The target is dynein light chain roadblock, from Bilateria.

Target sequence: MAQEVEETMKRIQSHKGVVGTIVVNAEGIPIKSTLDNTTTVQYAGLISQLSDKARSVVRDLDPTNDLTFLRIRSKKHEIMVAPDKEFILIVVQNPVD

Starting minibinder: MTPREYVDAIIEAAERGDLEEMKRLINEAEARYGDDDSSEEIAIYMLMVRILDMQLIIMLSRQ

Co-folded model of the target and the binder:
């Protein structure tokens, strides 16, 4: 991962409401994170699995389509997931703040 | 503009709160480079643009 990506993550992390940013590779292994290791591994594993299921749903409904963005809103957080060919970008933020 | 120049400009717009300029620059960068897989450097900068797009979504939800 280039040093420039890490700098962008740090700058974005400083915005009000952003709790953390995680980049995960195609195998579900976290390669960059602004969060502690235990939290990073939990999000990476769970969100990768959920993202795989969401992609399958989108493709099953329309084989010519593909998942581009997934947003999960809960009581305490909002998790935004942007899957890509080689990476999954995960951003955790405080809801409505 | 190059992918790096887009990233820099989007960050500057975000810092001054110019959400419309952020949106314009993000859309323009995606139109020019979104499907460009010719180099790892382009892919890395476009990953940064997508991080900034997610942040724009956060900022817009607070209006």
């Amino acid at each position: 991962m280039a040093q420039e990506v890490e700098e962008t993550m740090k700058r974005i992390q400083s915005h009000k409401g952003v709790v953390g940013t995680i980049v995960v590779n195609a195998e579900g292994i976290p390669i960059k994170s602004t969060l502690d290791n235990t939290t990073t591994v939990q999000y990476a594993g769970l969100i990768s699995q959920l993202s795989d299921k969401a992609r399958s749903v989108v493709r099953d409904l329309d084989p010519t389509n593909d998942l581009t963005f997934l947003r999960i809103r809960s009581k305490k957080h909002e998790i935004m997931v942007a899957p890509d060919k080689e990476f999954i970008l995960i951003v955790v933020q405080n809801p409505v703040d | 503009m190059t992918p790096r120049e887009y990233v820099d400009a989007i960050i500057e717009a975000a810092e001054r709160g110019d959400l419309e300029e952020m949106k314009r620059l993000i859309n323009e960068a995606e139109a020019r480079y979104g499907d460009d897989d010719s180099s790892e450097e382009i892919a890395i900068y476009m990953l940064m643009v997508r991080i900034l797009d997610m942040q724009l979504i956060i900022m817009l939800s607070r209006q």

Nothing here has been measured: all structures and all effects on binding are a model's predictions.

Q: How does E41G+I57K affect the binder's predicted recognition of the target?

A: Recognition suffers. In the starting binder, Glu41 has no stable partner, while Ile57 rests against target Phe69. The mutant cannot be placed reliably, so its contacts are unknown. Losing a hydrophobic contact and putting flexible glycine in a helix could each be costly.

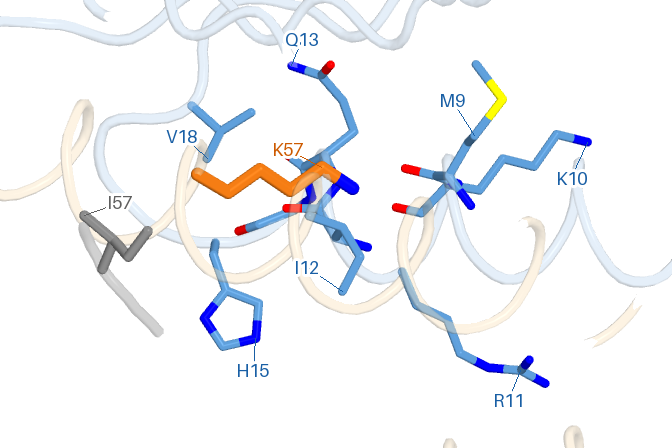
I57K overlaid on the earlier pose, with the old side chain gray, the new one orange and target residues, including Arg11, Ile12 and His15, blue. Dashes in these pictures mark polar contacts in a single prediction; some don't hold up in repeat predictions, and the text doesn't count them.

Q: Is M48G+Q55N expected to let the binder engage the target more strongly?

A: No, less strongly. Binder Met48 lies against target Glu4 and Val5, and binder Gln55 against target Ile12 and His15. The model finds no convincing arrangement for the mutant. Both swaps shorten side chains, which may put this target helix out of reach.

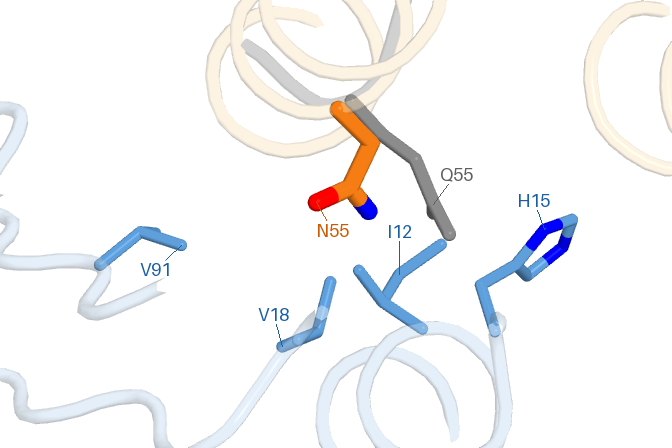
Q55N superimposed on the earlier pose, with target Ile12, His15, Val18 and Val91.

Q: Will the target be bound less tightly after I51L, according to the model?

A: No, more tightly, and this mutant becomes the running best. Ile51, in the binder's third helix, touches target Ile12 and Leu89. Leucine keeps both and adds target Thr8 and Met9. It is the same size but branches farther from the backbone, which seems to fit this largely hydrophobic patch better.

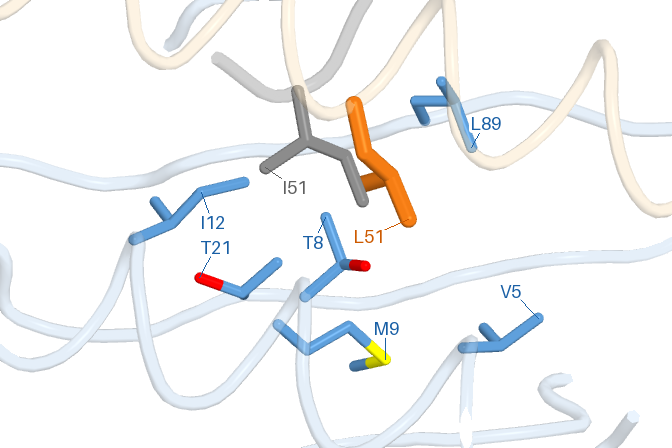
I51L among target Thr8, Met9, Ile12 and Leu89.

Q: Does Y45R+I58Q give better predicted affinity than the running best has?

A: No, much poorer affinity. Binder Tyr45 only grazes target Glu4, whereas binder Ile58 sits against target His15, Val18 and Met80. The mutant has no dependable placement. Polar glutamine on a mostly greasy surface is a plausible cause, though the arginine may contribute.

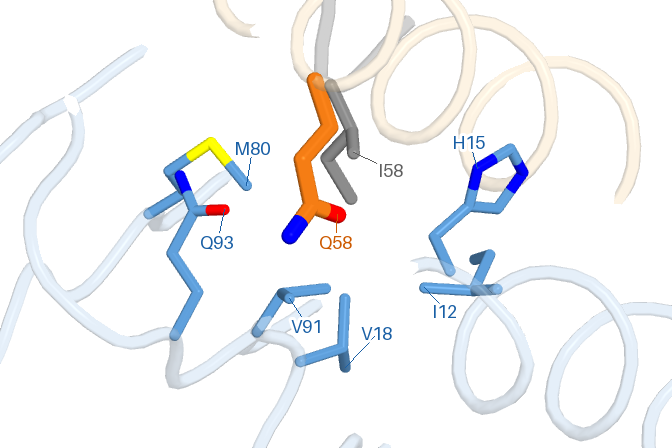
I58Q laid onto the earlier pose, with target His15, Val18 and Met80.

Q: What does L51P do to recognition of the target in the model?

A: Recognition suffers badly. Binder Leu51 contacts target Thr8, Met9, Ile12 and Leu89, and with proline there the complex becomes uncertain. Proline has little reach and lacks the backbone hydrogen needed for helical hydrogen bonding, so it probably both empties the patch and distorts the third helix.

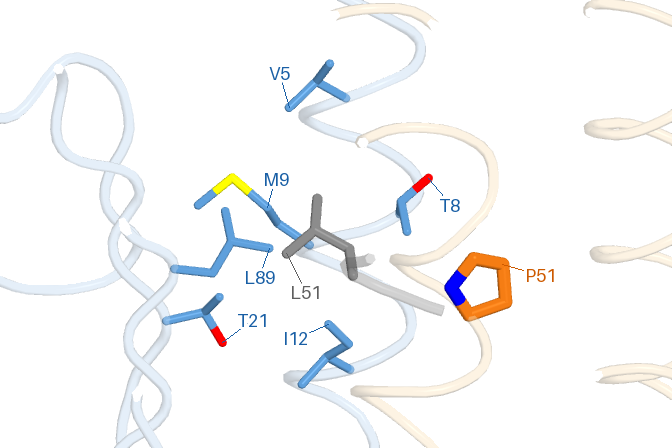
L51P overlaid on the earlier pose, with target Thr8, Met9, Ile12 and Leu89.

Q: Is S61D predicted to make the binder engage the target more strongly?

A: Yes, more strongly, and the swap is carried forward. Ser61, near the end of the binder's third helix, just brushes target Val96. Aspartate rests against that valine, forms a salt bridge with target Arg71 and hydrogen-bonds to target Gln93. These gains apparently outweigh repulsion from the target's nearby Glu78.

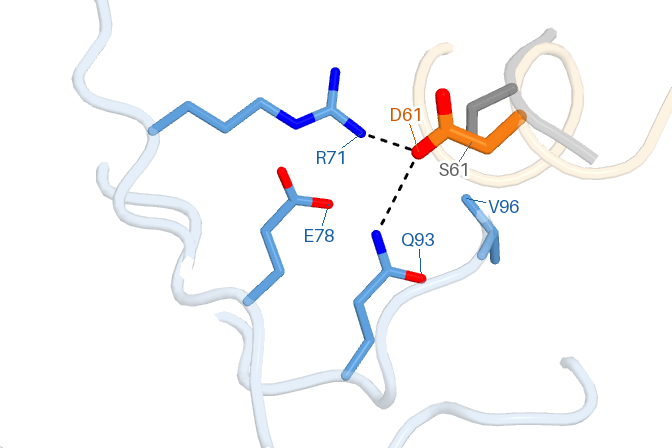
S61D with target Arg71, Glu78, Gln93 and Val96.

Q: Should we expect the target to be bound less tightly after Q55E?

A: No, more tightly, making this the running best. Binder Gln55 lies against target Ile12 and His15. Glutamate stays against the histidine, hydrogen-bonds to it and forms a salt bridge with target Arg11. The two side chains are nearly the same shape, so the added negative charge is the likely benefit.

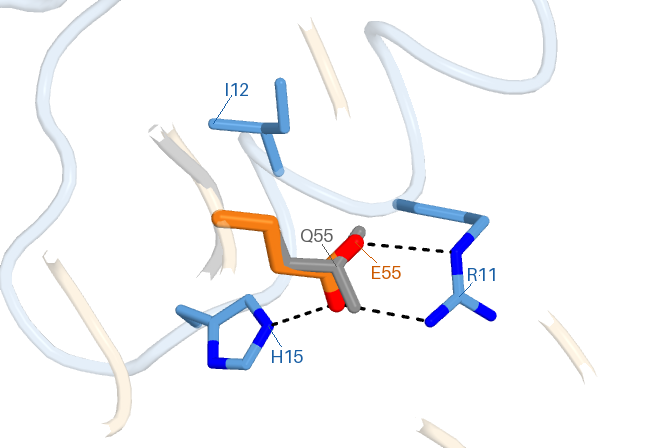
Q55E beside target Arg11, Ile12 and His15.

Q: Does Y45L+I58Q improve on the computed affinity of the running best?

A: No, affinity is far poorer. Binder Tyr45 touches target Met1, while leucine finds no lasting partner. Binder Ile58 contacts target His15 and Met80; glutamine gives up Met80, touches target Val18 and hydrogen-bonds to the backbone of target Lys16. Binder Arg62 also loses its hydrogen bond to target Gln93. The new bond may not repay the lost packing, but both I58Q mutants also replace Tyr45, so the blame cannot be divided.

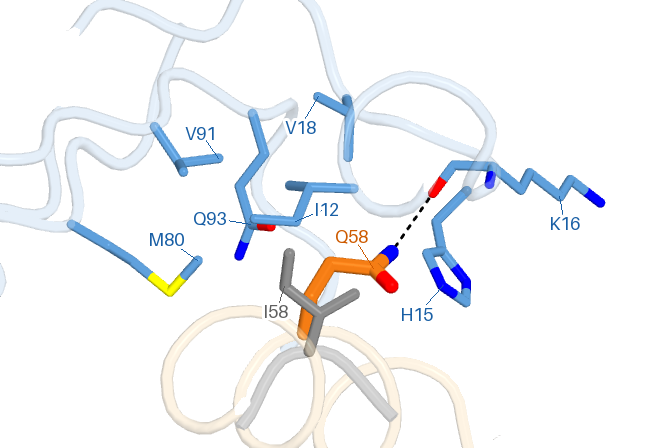
I58Q with target His15, Lys16, Val18 and Met80.

Q: What is the predicted effect of D35N+L47F on recognition?

A: Recognition suffers. Asp35, in a binder loop, has a salt bridge to target Lys85 that neutral asparagine cannot make. At binder position 47, phenylalanine keeps leucine's contacts with target Val5, Phe87 and Leu89 and adds Val23. Packing grows elsewhere too, but binder Glu15 loses its salt bridge to target Arg11. The lost charge pairs may matter more than the extra packing.

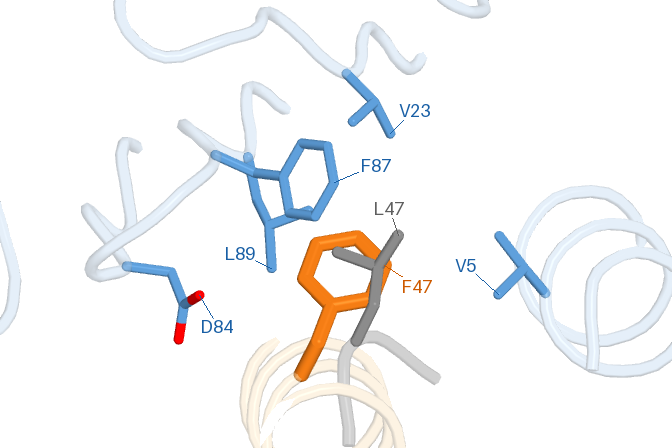
L47F among target Val5, Val23, Phe87 and Leu89.

Q: Will R50K+M54Y let the modelled binder engage the target more strongly?

A: No, far less strongly. Binder Arg50 forms a salt bridge with target Asp84, whereas lysine lies against target Leu89 instead. Binder Met54 sits on target strand residues Phe69, Met80, Ala82, Leu89 and Val91; tyrosine keeps these and adds hydrogen bonds to the target backbone. The contacts alone hardly explain so large a drop. A bulky polar ring may fit poorly here, and the lost bridge may add to the cost.

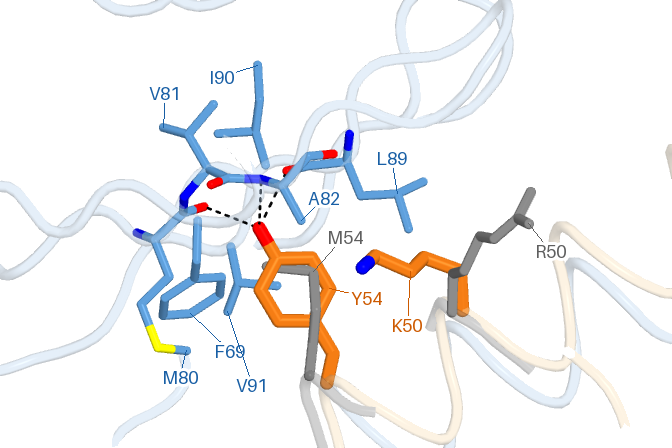
M54Y and R50K with target Phe69, Met80, Ala82, Leu89 and Val91.

Q: Is the target predicted to be held less tightly after E55M?

A: Yes, much less tightly. Binder Glu55 has a salt bridge to target Arg11 and a hydrogen bond to target His15, and methionine trades both for contact with target Ile12 and Val18. Neighbouring packing shifts, and binder Glu15 also loses its bridge to Arg11. Hydrophobic contact seems a poor substitute for pairing with that arginine.

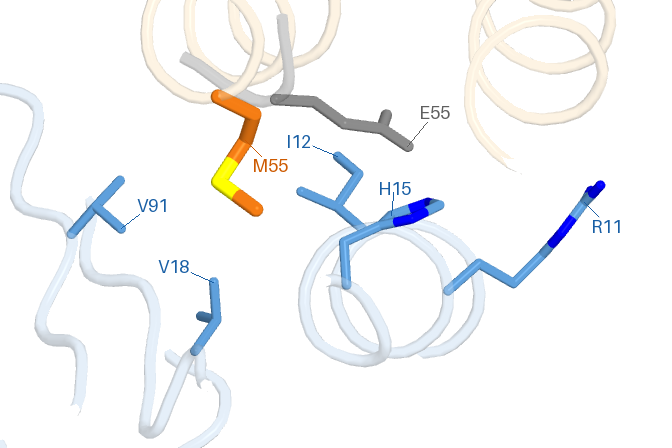
E55M with target Arg11, Ile12, His15 and Val18.

Q: Does A43V+M48I give better expected affinity than the running best has?

A: Yes, better affinity, and both swaps are kept. Binder Ala43 scarcely reaches target Glu86, while valine settles against it. At binder position 48, isoleucine retains methionine's contacts with target Glu4 and Val5 and adds Thr8. Binder Tyr45 also gains contact with Glu4. Snugger packing is a reasonable explanation, though neither swap can be credited alone.

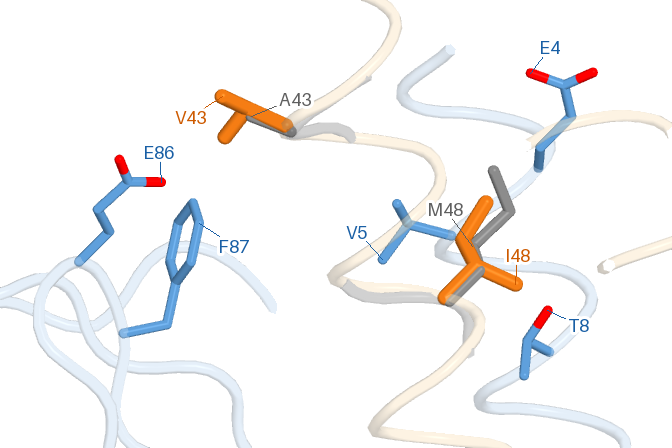
M48I and A43V with target Glu4, Val5, Thr8 and Glu86.

Q: How does predicted recognition respond to E55F?

A: It suffers greatly. Binder Glu55 lies against target Arg11, Ile12 and His15, with polar bonds to the arginine and histidine. The mutant yields no trustworthy complex. Phenylalanine cannot reproduce those bonds, so, as with methionine, the missing carboxylate is the likely problem.

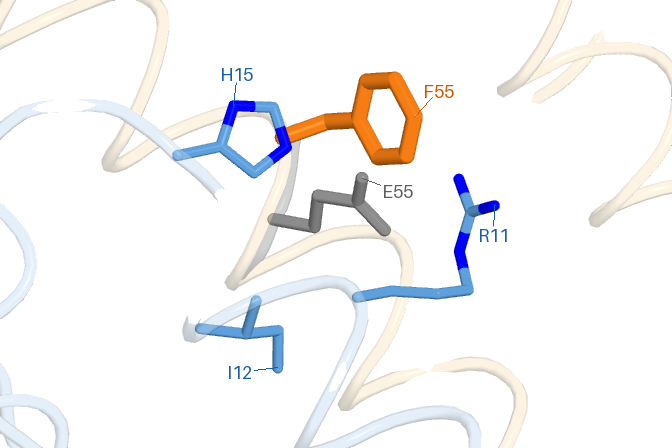
E55F superimposed on the earlier pose, with target Arg11, Ile12 and His15.

Q: Does the model have the binder engaging more strongly with E15D+M54L?

A: Yes, more strongly, and the pair joins the running best. In the binder's first helix, Asp15 preserves the salt bridge that Glu15 makes to target Arg11. Binder Leu54 keeps methionine's contacts with target Phe69, Ala82, Leu89 and Val91 but drops Met80 and Val81. The contacts do not explain the gain; perhaps these shorter side chains have less freedom to lose on binding.

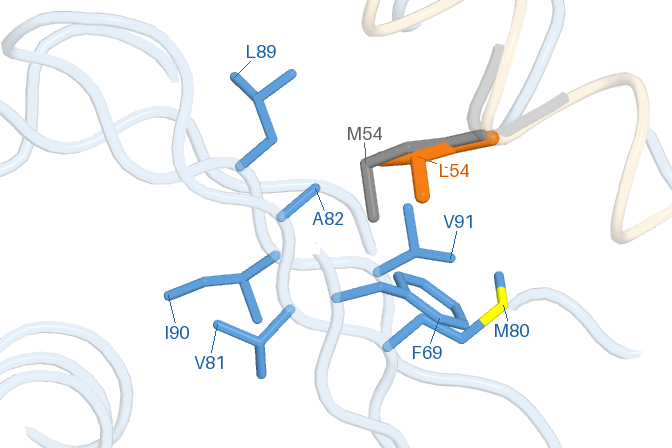
M54L with target Phe69, Met80, Ala82, Leu89 and Val91.

Q: Will R62Y loosen the predicted hold on the target?

A: Yes, the hold is looser. Arg62, near the binder's C-terminus, hydrogen-bonds to target Gln93 and the backbone of target Lys16. Tyrosine leans on target Lys16 and Val96 but makes neither bond. Arginine's long reach and multiple hydrogen-bond donors appear better suited to this spot.

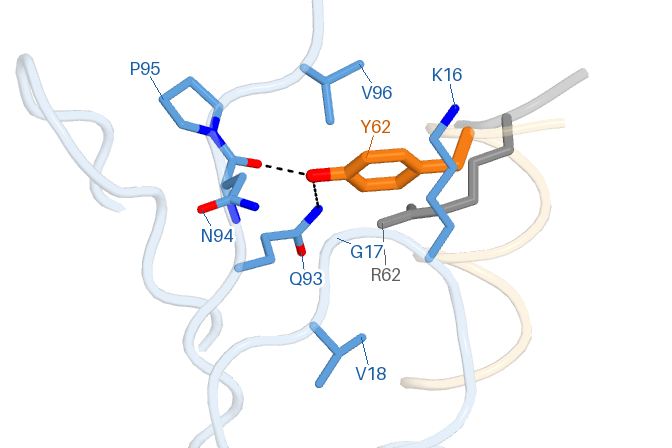
R62Y with target Lys16, Gln93 and Val96.

Q: Is computed affinity better with L51I+E55L than for the running best?

A: No, it is far poorer. At binder position 51, isoleucine keeps target Ile12 and Leu89 but loses Thr8. Binder Leu55 touches target Ile12 and His15 without glutamate's salt bridge or hydrogen bond. Earlier single swaps favor leucine at 51 and glutamate at 55, so both changes probably hurt.

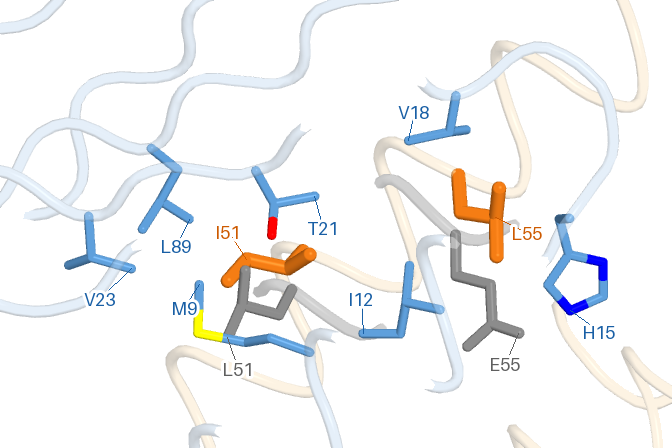
L51I and E55L with target Met9, Ile12, His15 and Leu89.

Q: What effect on recognition is expected from I58W+D61Y?

A: Recognition suffers severely. At binder position 58, tryptophan keeps isoleucine's contacts with target His15, Val18 and Met80, adds Lys16 and hydrogen-bonds to Gln93. However, binder Arg62 loses its own bond to Gln93, and binder Leu54 exchanges target Ala82 and Leu89 for Met80. Binder Tyr61 touches target Arg71 but lacks aspartate's salt bridge. Crowding, lost charge or both may be responsible.

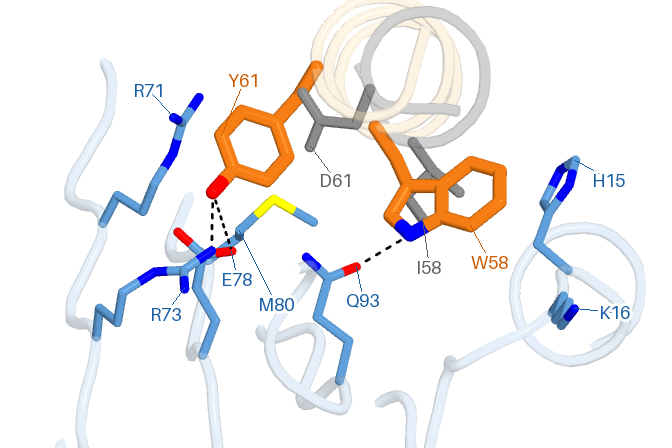
I58W and D61Y with target His15, Lys16, Arg71, Met80 and Gln93.

Q: Will I11K+R50K strengthen the binder's predicted engagement?

A: No, it engages about as strongly, and the running best stays. Binder Ile11 skims target Arg11; lysine makes fuller contact, though with a like charge. Binder Lys50 keeps arginine's contacts with target Asp84 and Leu89 and adds Ala82, but loses a hydrogen bond to the backbone of target Thr68. These changes may be minor or may cancel. The result hints that tyrosine is the larger problem in R50K+M54Y.

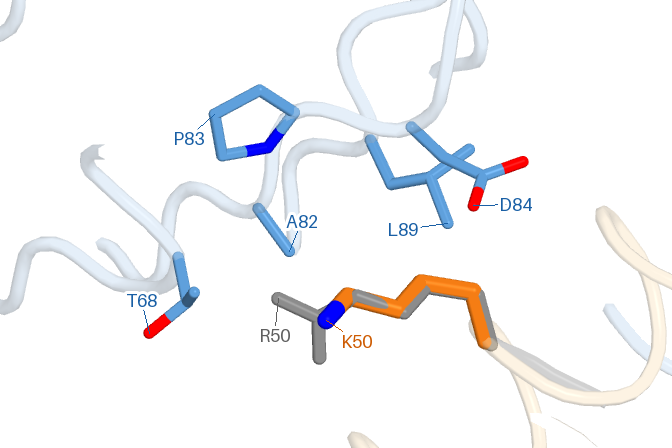
R50K with target Thr68, Ala82, Asp84 and Leu89.

The best design overall carries E15D+A43V+M48I+I51L+M54L+Q55E+S61D and is predicted to bind far better than the start.

Its sequence: MTPREYVDAIIEAADRGDLEEMKRLINEAEARYGDDDSSEEIVIYMLIVRLLDLELIIMLDRQ

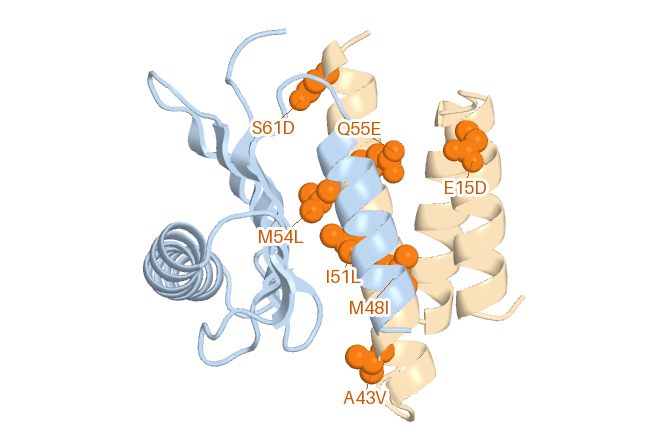
The whole final complex, with the target pale blue, the binder pale orange and side chains that differ from the start as orange spheres.

The predictions favor a binder whose third helix lays medium-sized aliphatic side chains across the target's first helix and neighbouring strands. Binder Ile48 and Leu51 meet that helix around Val5, Thr8 and Ile12. Binder Leu47, Leu54, Ile57 and Ile58 cover the strand surface that includes target Phe69, Met80, Phe87, Leu89 and Val91. The preference for leucine at 51 rests on single swaps, while the others are inferred from paired ones.

Around this core, the predictions favor matched polar partners: binder Glu55 for target Arg11 and His15, binder Asp61 for target Arg71, and binder Arg62 for target Gln93 and the Lys16 backbone. An acidic residue at binder position 15 gives Arg11 a second partner. The model disfavors proline at 51, hydrophobic replacements at 55 and tyrosine at 62. Less certainly, it also argues against glycine in the third helix, polar residues at 57 or 58, and large aromatic rings at 47, 54, 58 or 61, even where they add contacts.